Researcher: How does a small protein grip a site where exposed leucines sit among acidic side chains? The target is a HEAT repeat domain-containing protein from candidate division NC10, and the binder is a 74-residue minibinder.

Target sequence: MGDSEQKRTAEEIRMRLEGLRGQDLTDAQVEAEVRDLLASGQAALPILLAQFREEDETLLAVATQALKAWEEPRPVEPLLDLLRDSEVGDLSKALILNILERYGLDVDDPELLGLGIDLEEYGVDADGNGNGKGSPG

Starting binder: MKKEEYKELLKYVMSGADDDESIERLVKAFSEKSGFSEEEIRPLLDRMRKFMGARSAIRAFVIAYLYFFARRAQ

Modelled complex:
């Protein structure tokens, strides 16, 4: 049913993105690349996340848009791991916050961004309802 | 920066005019509150504006700097 047609390997995805590095893409070209990345499914995710460590602006644009459109389950914890990593640059951290805000996370709340317990609660309620299970003091 | 001051800054960032003078005042206010110099902030802010509007970029930068860099990276 298209399983074999949509199964680009991680290596194929990585090589495709590397071919785009540094190019000036139009908005339509970015949208097309995002569509292909979303169709590739979970194999694309580690490669998209890796772009936030390298900060090529072309690849960051594609990765940011793909992650904003990512379907459930959304990669909240890996994105928070990047935010906590001191080696991740400030541009990437700002873009990650923009993605998380698009997911409906309250980026103004440091408990949501700083604790794994809060992530687990929001992961369970990934519909963005904000229904916490334990009241913090 | 205290949490209340931080939330007030975020609210102010999204409610102001988008002209250069208003943006300059936000950069100065953030610099004073965060302890980062304007020369450290401005180049990054200029890069972020390639991805989003100026106010959204300042908001995202403020969140990243005040919650993760000032509290956890230090």
């Amino acid at each position: 049913m298209g399983d074999s047609e949509q199964k680009r390997t991680a290596e194929e995805i990585r090589m495709r993105l590397e071919g785009l590095r540094g190019q000036d893409l139009t908005d339509a070209q970015v949208e097309a690349e995002v569509r292909d990345l979303l169709a590739s499914g979970q194999a694309a995710l580690p490669i998209l996340l890796a772009q936030f460590r390298e900060e090529d602006e072309t690849l960051l644009a594609v990765a940011t848009q793909a992650l904003k459109a990512w379907e459930e389950p959304r990669p909240v914890e890996p994105l928070l791991d990047l935010l906590r990593d001191s080696e991740v640059g400030d541009l990437s951290k700002a873009l990650i916050l923009n993605i998380l805000e698009r997911y409906g996370l309250d980026v103004d709340d440091p408990e949501l961004l700083g604790l794994g317990i809060d992530l687990e609660e929001y992961g369970v309620d990934a519909d963005g309802n904000g229904n916490g299970k334990g009241s913090p003091g | 920066m205290k949490k209340e001051e931080y939330k007030e800054l975020l609210k102010y960032v999204m409610s102001g005019a988008d002209d250069d003078e208003s943006i300059e005042r936000l950069v100065k206010a953030f610099s004073e509150k965060s302890g980062f110099s304007e020369e450290e902030i401005r180049p990054l802010l200029d890069r972020m504006r390639k991805f989003m509007g100026a106010r959204s970029a300042i908001r995202a930068f403020v969140i990243a700097y005040l919650y993760f860099f000032a509290r956890r990276a230090q």

Modeller: It has to cover greasy surface while keeping nearby charges solvated or paired. Initially, the binder's third helix puts L44, M48 and F51 around target L91, with R47 and K50 pairing with target E57. Its fourth helix reaches target D90, L97, E101 and P110. All structures and outcomes here come from a prediction model's assessment of the interface, not from measurement.

Researcher: Each mutant alters the parent sequence, our best binder so far. What about L to Q at position 44, R to G at position 47 and R to K at position 59?

Modeller: It ranks worse, with no reliable binding pose. In the parent, L44 rests on target D90 and L91, while R47 and R59 form salt bridges with target E57 and E101. Losing hydrophobic cover or a charge pair could be responsible.

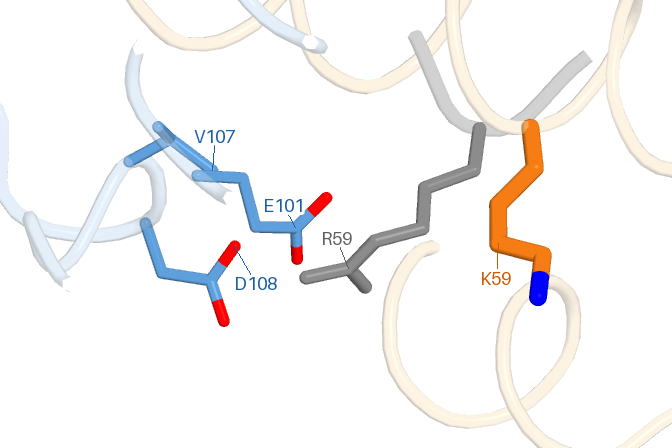
R to K at position 59, overlaid on the parent pose near target E101 and D108, with old side chain gray, new orange and target blue. In every panel, a dashed line is a polar contact in that particular model; only those that persist from model to model count as bonds in the text.

Researcher: And R to W at position 47, R to E at position 59 and R to M at position 72?

Modeller: This is expected to be a weaker binder, and its placement is uncertain. Neither replacement at 47 or 59 can keep arginine's salt bridge, and E59 might repel target E101. Binder R72 has no steady contact to lose.

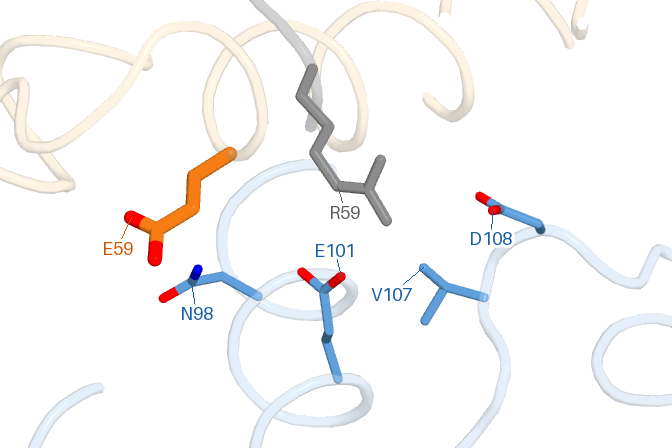
R to E at position 59, overlaid on the parent pose near target E101 and D108.

Researcher: K to T at position 3, R to L at position 59 and Y to F at position 67?

Modeller: The combination is computed to be unfavorable, with no dependable pose. Binder K3 makes no lasting contact, and Y67 lies against target P110. Leucine cannot pair with target E101, a plausible but unisolated cause.

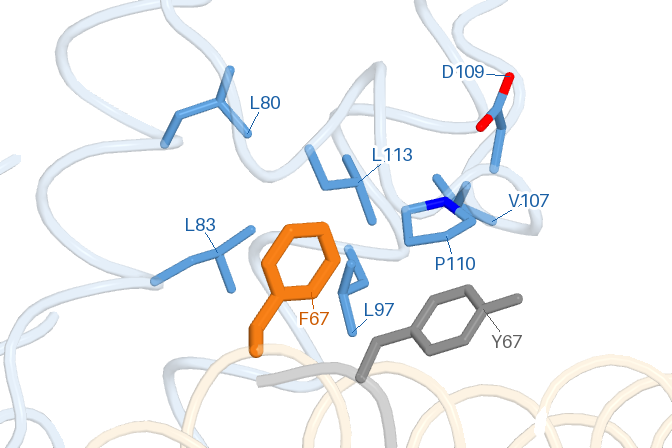
Y to F at position 67, overlaid on the parent pose near target L97 and P110.

Researcher: Y to W at position 65, Y to V at position 67 and F to W at position 69?

Modeller: It ranks worse, again without a trustworthy pose. The parent's Y65 hydrogen-bonds to target D90, Y67 meets target P110, and F69 covers target D90 and K93. The new shapes may fit these surfaces poorly.

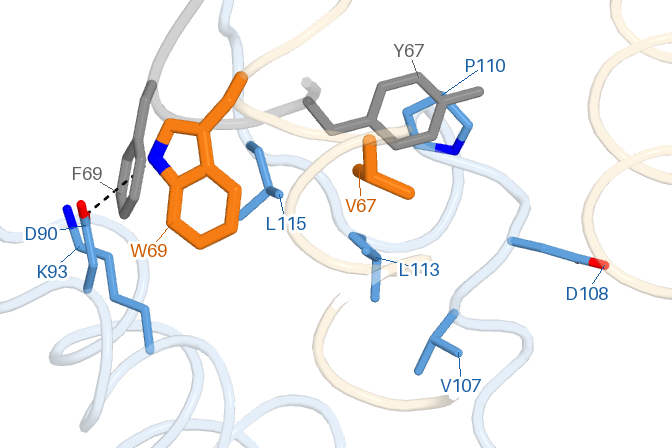
Y to V at position 67 and F to W at position 69, with target D90, K93 and P110.

Researcher: R to D at position 72 alone?

Modeller: The mutant is expected to bind more weakly and cannot be placed confidently. Binder R72, in the fourth helix, has no steady partner, so contacts don't explain this. The acidic target may disfavor added negative charge.

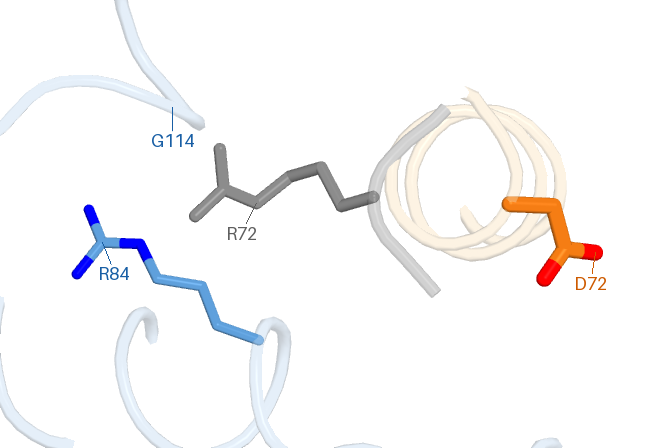
R to D at position 72, overlaid on the parent pose near target R84 and G114.

Researcher: M to L at position 48?

Modeller: This ranks better and becomes the parent sequence. Methionine touches target L91 and A94; leucine keeps both and adds target L95 as the pose shifts. Its branched, less flexible side chain probably suits this hydrophobic patch.

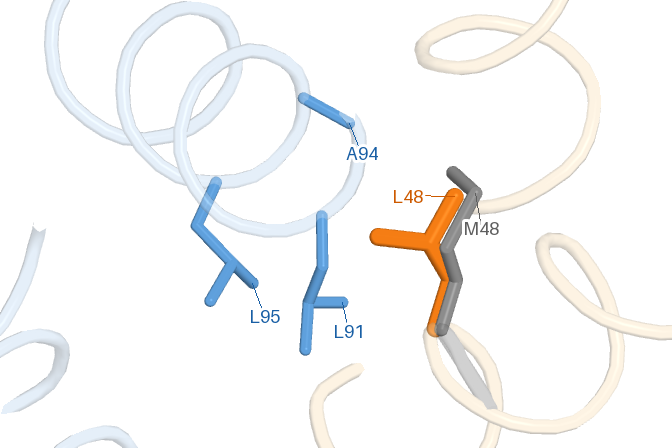
M to L at position 48 by target L91, A94 and L95, with the old binder overlaid on the new pose.

Researcher: Y to L at position 67?

Modeller: The ranking is about unchanged, so the parent stays. Its Y67 now reaches target L97, P110, L113, L115 and I117. Leucine, in a shifted pose, keeps only L97 and P110, suggesting that the ring's wider reach is dispensable.

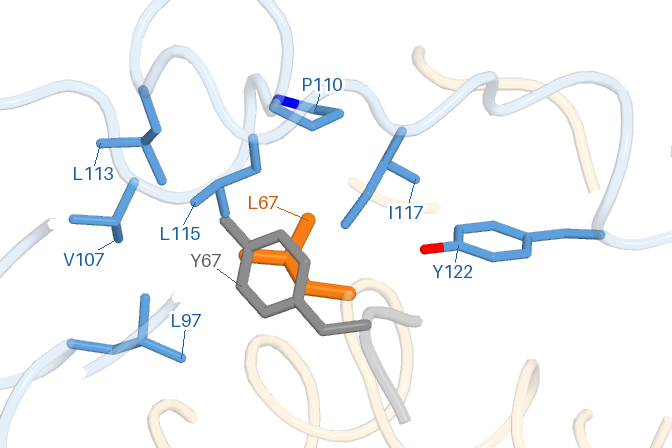
Y to L at position 67, with target L97, P110, L113, L115 and I117.

Researcher: M to S at position 1, A to Y at position 60 and F to K at position 68?

Modeller: The mutant is expected to be a stronger binder, and all three carry forward. Where A60 only grazes target A94, Y60 lies across target A94, L97, N98 and E101, hydrogen-bonding to the last two. Tyrosine offers both a ring and a hydroxyl to this mixed surface. Position 68 trades packing on target K93 for a salt bridge with target D90. Binder S1 hydrogen-bonds to target E120, replacing methionine's faint contacts. The pose also moves, and no single mutation can take the credit.

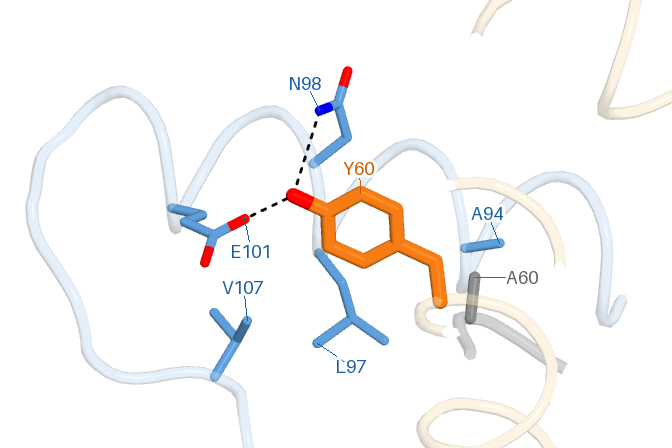
A to Y at position 60, with target A94, L97, N98 and E101.

Researcher: A to V at position 64, Y to L at position 67, F to Y at position 69 and R to E at position 71?

Modeller: Together they rank better, giving a new parent. In a shifted pose, V64 extends alanine's contact with target K93 to D90 and A94. Binder E71 removes a positive charge beside target K93. These gains may offset losses: L67 only brushes target P110 and L115, and position 69 leaves target G123 and V124.

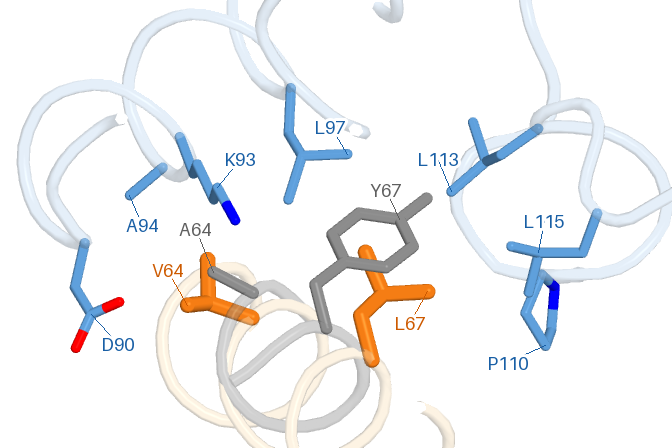
Y to L at position 67 and A to V at position 64, with target K93, A94 and P110.

Researcher: Y to F at position 65?

Modeller: It ranks level with the parent and is not kept. Either ring just skims target D90, so the hydroxyl seems unimportant in this pose.

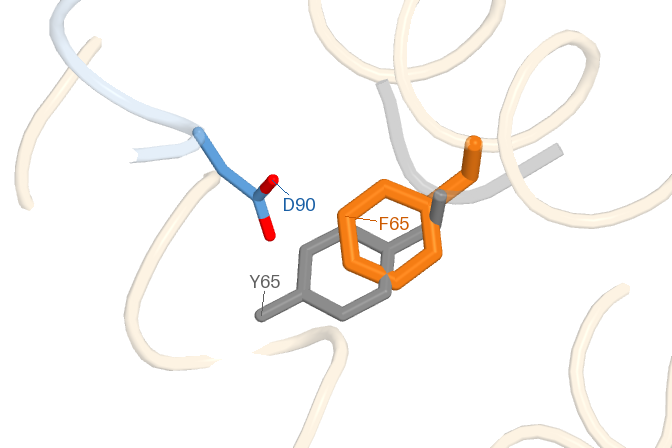
Y to F at position 65, with target D90.

Researcher: V to Y at position 64?

Modeller: The change is computed to be roughly neutral, so valine stays. Tyrosine gains a hydrogen bond to target D90 but leaves target A94, and binder K68 loses its packing on D90. The gains and losses may cancel.

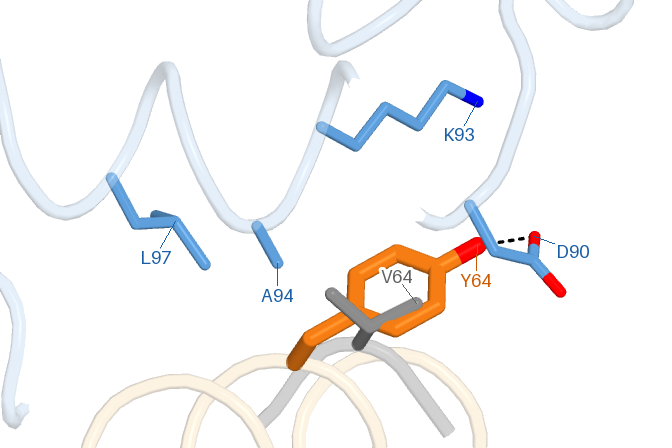
V to Y at position 64, with target D90, K93 and A94.

Researcher: I to L at position 63?

Modeller: This is computed to be favorable and joins the parent sequence. Leucine keeps target L97 and V107 and adds D108. Elsewhere, binder L48 regains target L95 and F61 meets target D90, while Y6 and L44 lose contacts. Moving the side chain's branch point may let the fourth helix settle better.

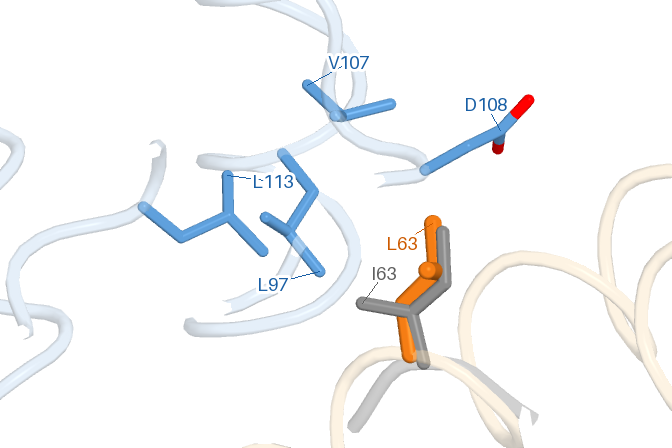
I to L at position 63, with target L97, V107 and D108.

Researcher: Y to F at position 65 with A to L at position 73?

Modeller: The pair ranks worse. Previously free of steady contacts, these positions now graze target D90 and Y122, respectively. The pose shifts, and binder L48 loses target L95 while F61 loses target D90, which may outweigh gains elsewhere.

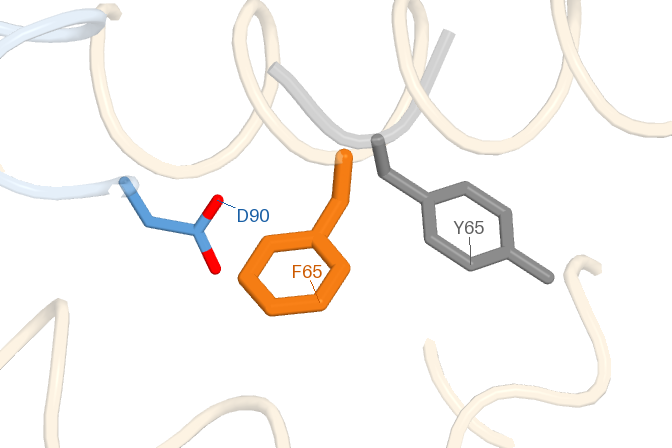
Y to F at position 65, with target D90.

Researcher: A to L at position 73 alone?

Modeller: It too is expected to be a weaker binder, so this mutation could account for the previous result. Neither residue at this terminal loop position holds a target contact. The same L48 and F61 contacts disappear, suggesting an indirect effect.

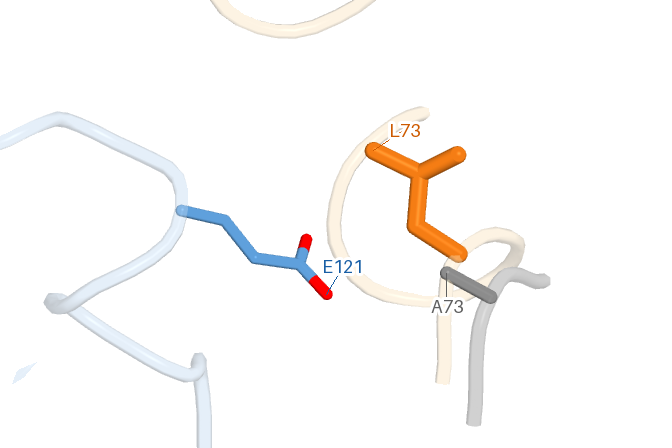
A to L at position 73 near target E121, with the old binder overlaid on the new pose.

Researcher: L to V at position 10, R to G at position 59, K to E at position 68 and A to D at position 70?

Modeller: That ranks far worse. Binder G59 gives up salt bridges to target E101 and D108, and E68 faces target D90 with like charge instead of pairing with it. Position 10 loosens from target D108, while the previously unengaged position 70 puts a carboxylate against hydrophobic target I117. The pose shifts, and charge mismatch is a likely contributor.

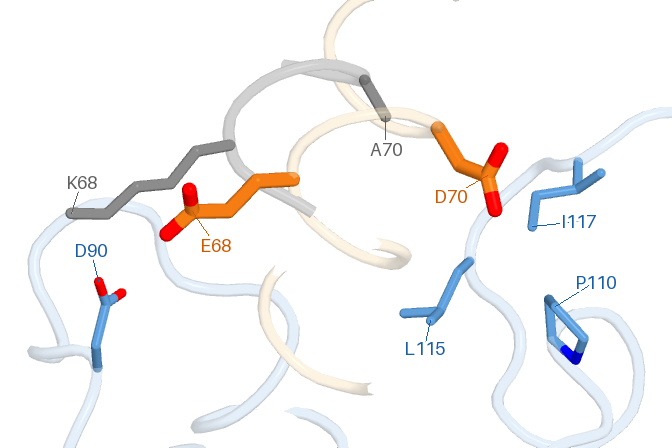
K to E at position 68 and A to D at position 70, with target D90 and I117.

Researcher: M to D at position 14 and A to I at position 70?

Modeller: The mutant is expected to bind more strongly, and both are kept. Neither old residue has a steady contact. In the shifted pose, I70 nestles against target P110 and I117, a natural hydrophobic match. The loop residue D14 approaches like-charged target D108, so isoleucine seems the likelier source of the gain, though neither is isolated.

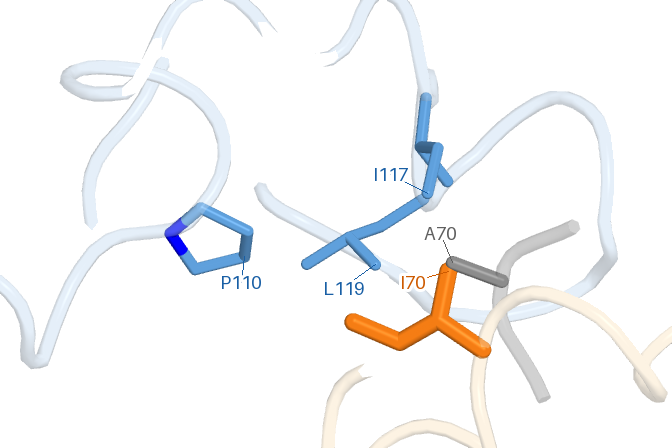
A to I at position 70 by target P110 and I117, with the old binder overlaid on the new pose.

Researcher: L to W at position 48 and M to S at position 52?

Modeller: These are computed to be strongly unfavorable. Tryptophan touches the same target L91, A94 and L95 as leucine, so contacts alone don't explain the size of the drop; its bulk may fit badly. In the following loop, S52 loses methionine's light contact with target L95 and N98. Binder I70 also leaves target P110.

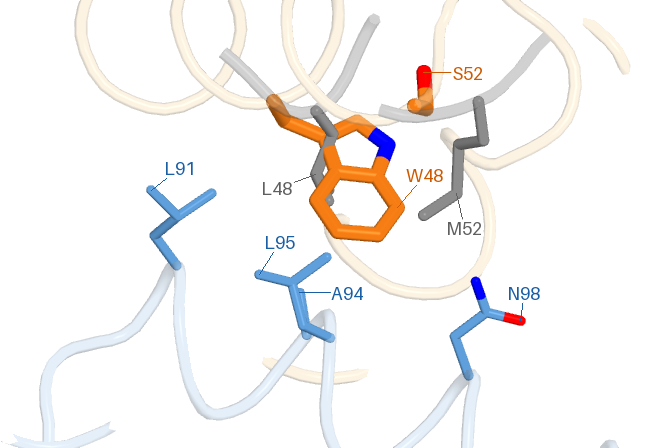
L to W at position 48 and M to S at position 52, with target L91, A94, L95 and N98.

Researcher: K to D at position 11, L to Q at position 66 and A to L at position 73?

Modeller: It ranks worse despite new contacts. All three positions start unengaged; D11 stays so, Q66 meets target P110 and L73 meets target Y122. However, binder Y60 loses packing on target E101, and L67 leaves target L115. Leucine at 73 may again contribute.

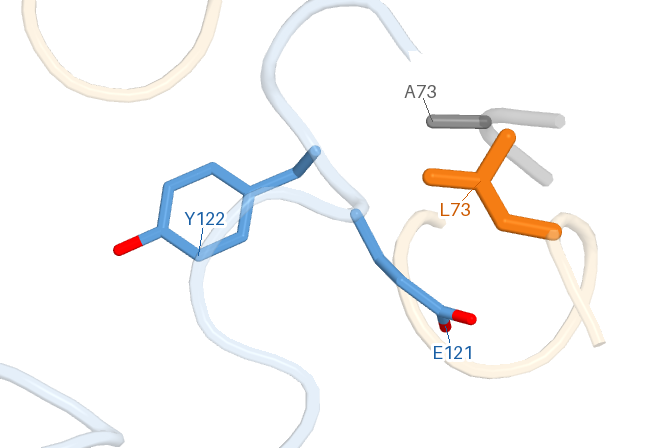
A to L at position 73, with target E121 and Y122.

Researcher: Y to R at position 60, L to M at position 63, V to Y at position 64 and K to R at position 68?

Modeller: This is expected to be a much weaker binder. Binder R60 forms a salt bridge with target E101 but loses target A94 and tyrosine's hydrogen bonds. Binder Y64 also leaves A94, while hydrogen-bonding to target D90. Binder M63 adds target D108 to V107, and R68 keeps the D90 bridge. Since Y64 alone was neutral in an earlier parent, losing Y60 is a reasonable suspect, though unproven.

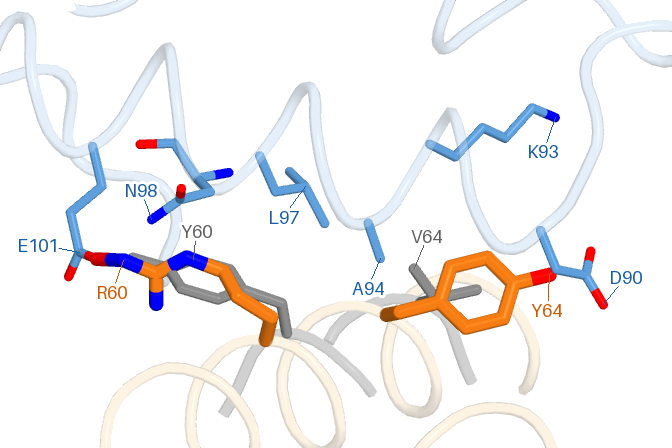
Y to R at position 60 and V to Y at position 64, with target D90, A94, N98 and E101.

Researcher: Which design is best overall?

Modeller: The parent that acquired D14 and I70. It ranks far better than the start, with a confidently predicted interface.

Final binder: SKKEEYKELLKYVDSGADDDESIERLVKAFSEKSGFSEEEIRPLLDRLRKFMGARSAIRYFVLVYLLKYIERAQ

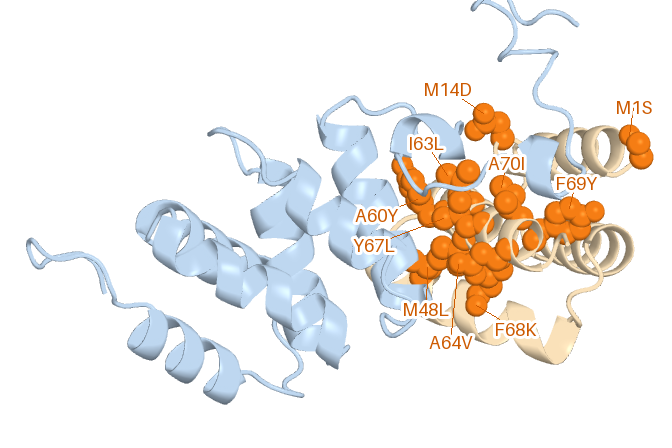
The final complex, target pale blue and binder pale orange, with changed side chains as orange spheres.

Researcher: What does this target want from a binder?

Modeller: The predictions favor a hydrophobic center with positive charges around it. Binder L44, L48 and F51 cover the patch around target L91, with leucine preferred over methionine at 48. Along the fourth helix, they favor leucine at 63 by target V107, and designs carrying Y60 across target A94, N98 and E101, V64 by target K93, and I70 against target P110 and I117. Position 67 tolerates leucine or tyrosine. Binder R47 and K50 pair with target E57, R59 with target E101 and D108, and K68 with target D90.

They disfavor leucine at 73 and, in the starting design, aspartate at 72. With less certainty, because these mutations come in groups, avoid removing the paired positive charges, placing acids at 68 or 70, putting tryptophan at 48 or exchanging Y60 for arginine.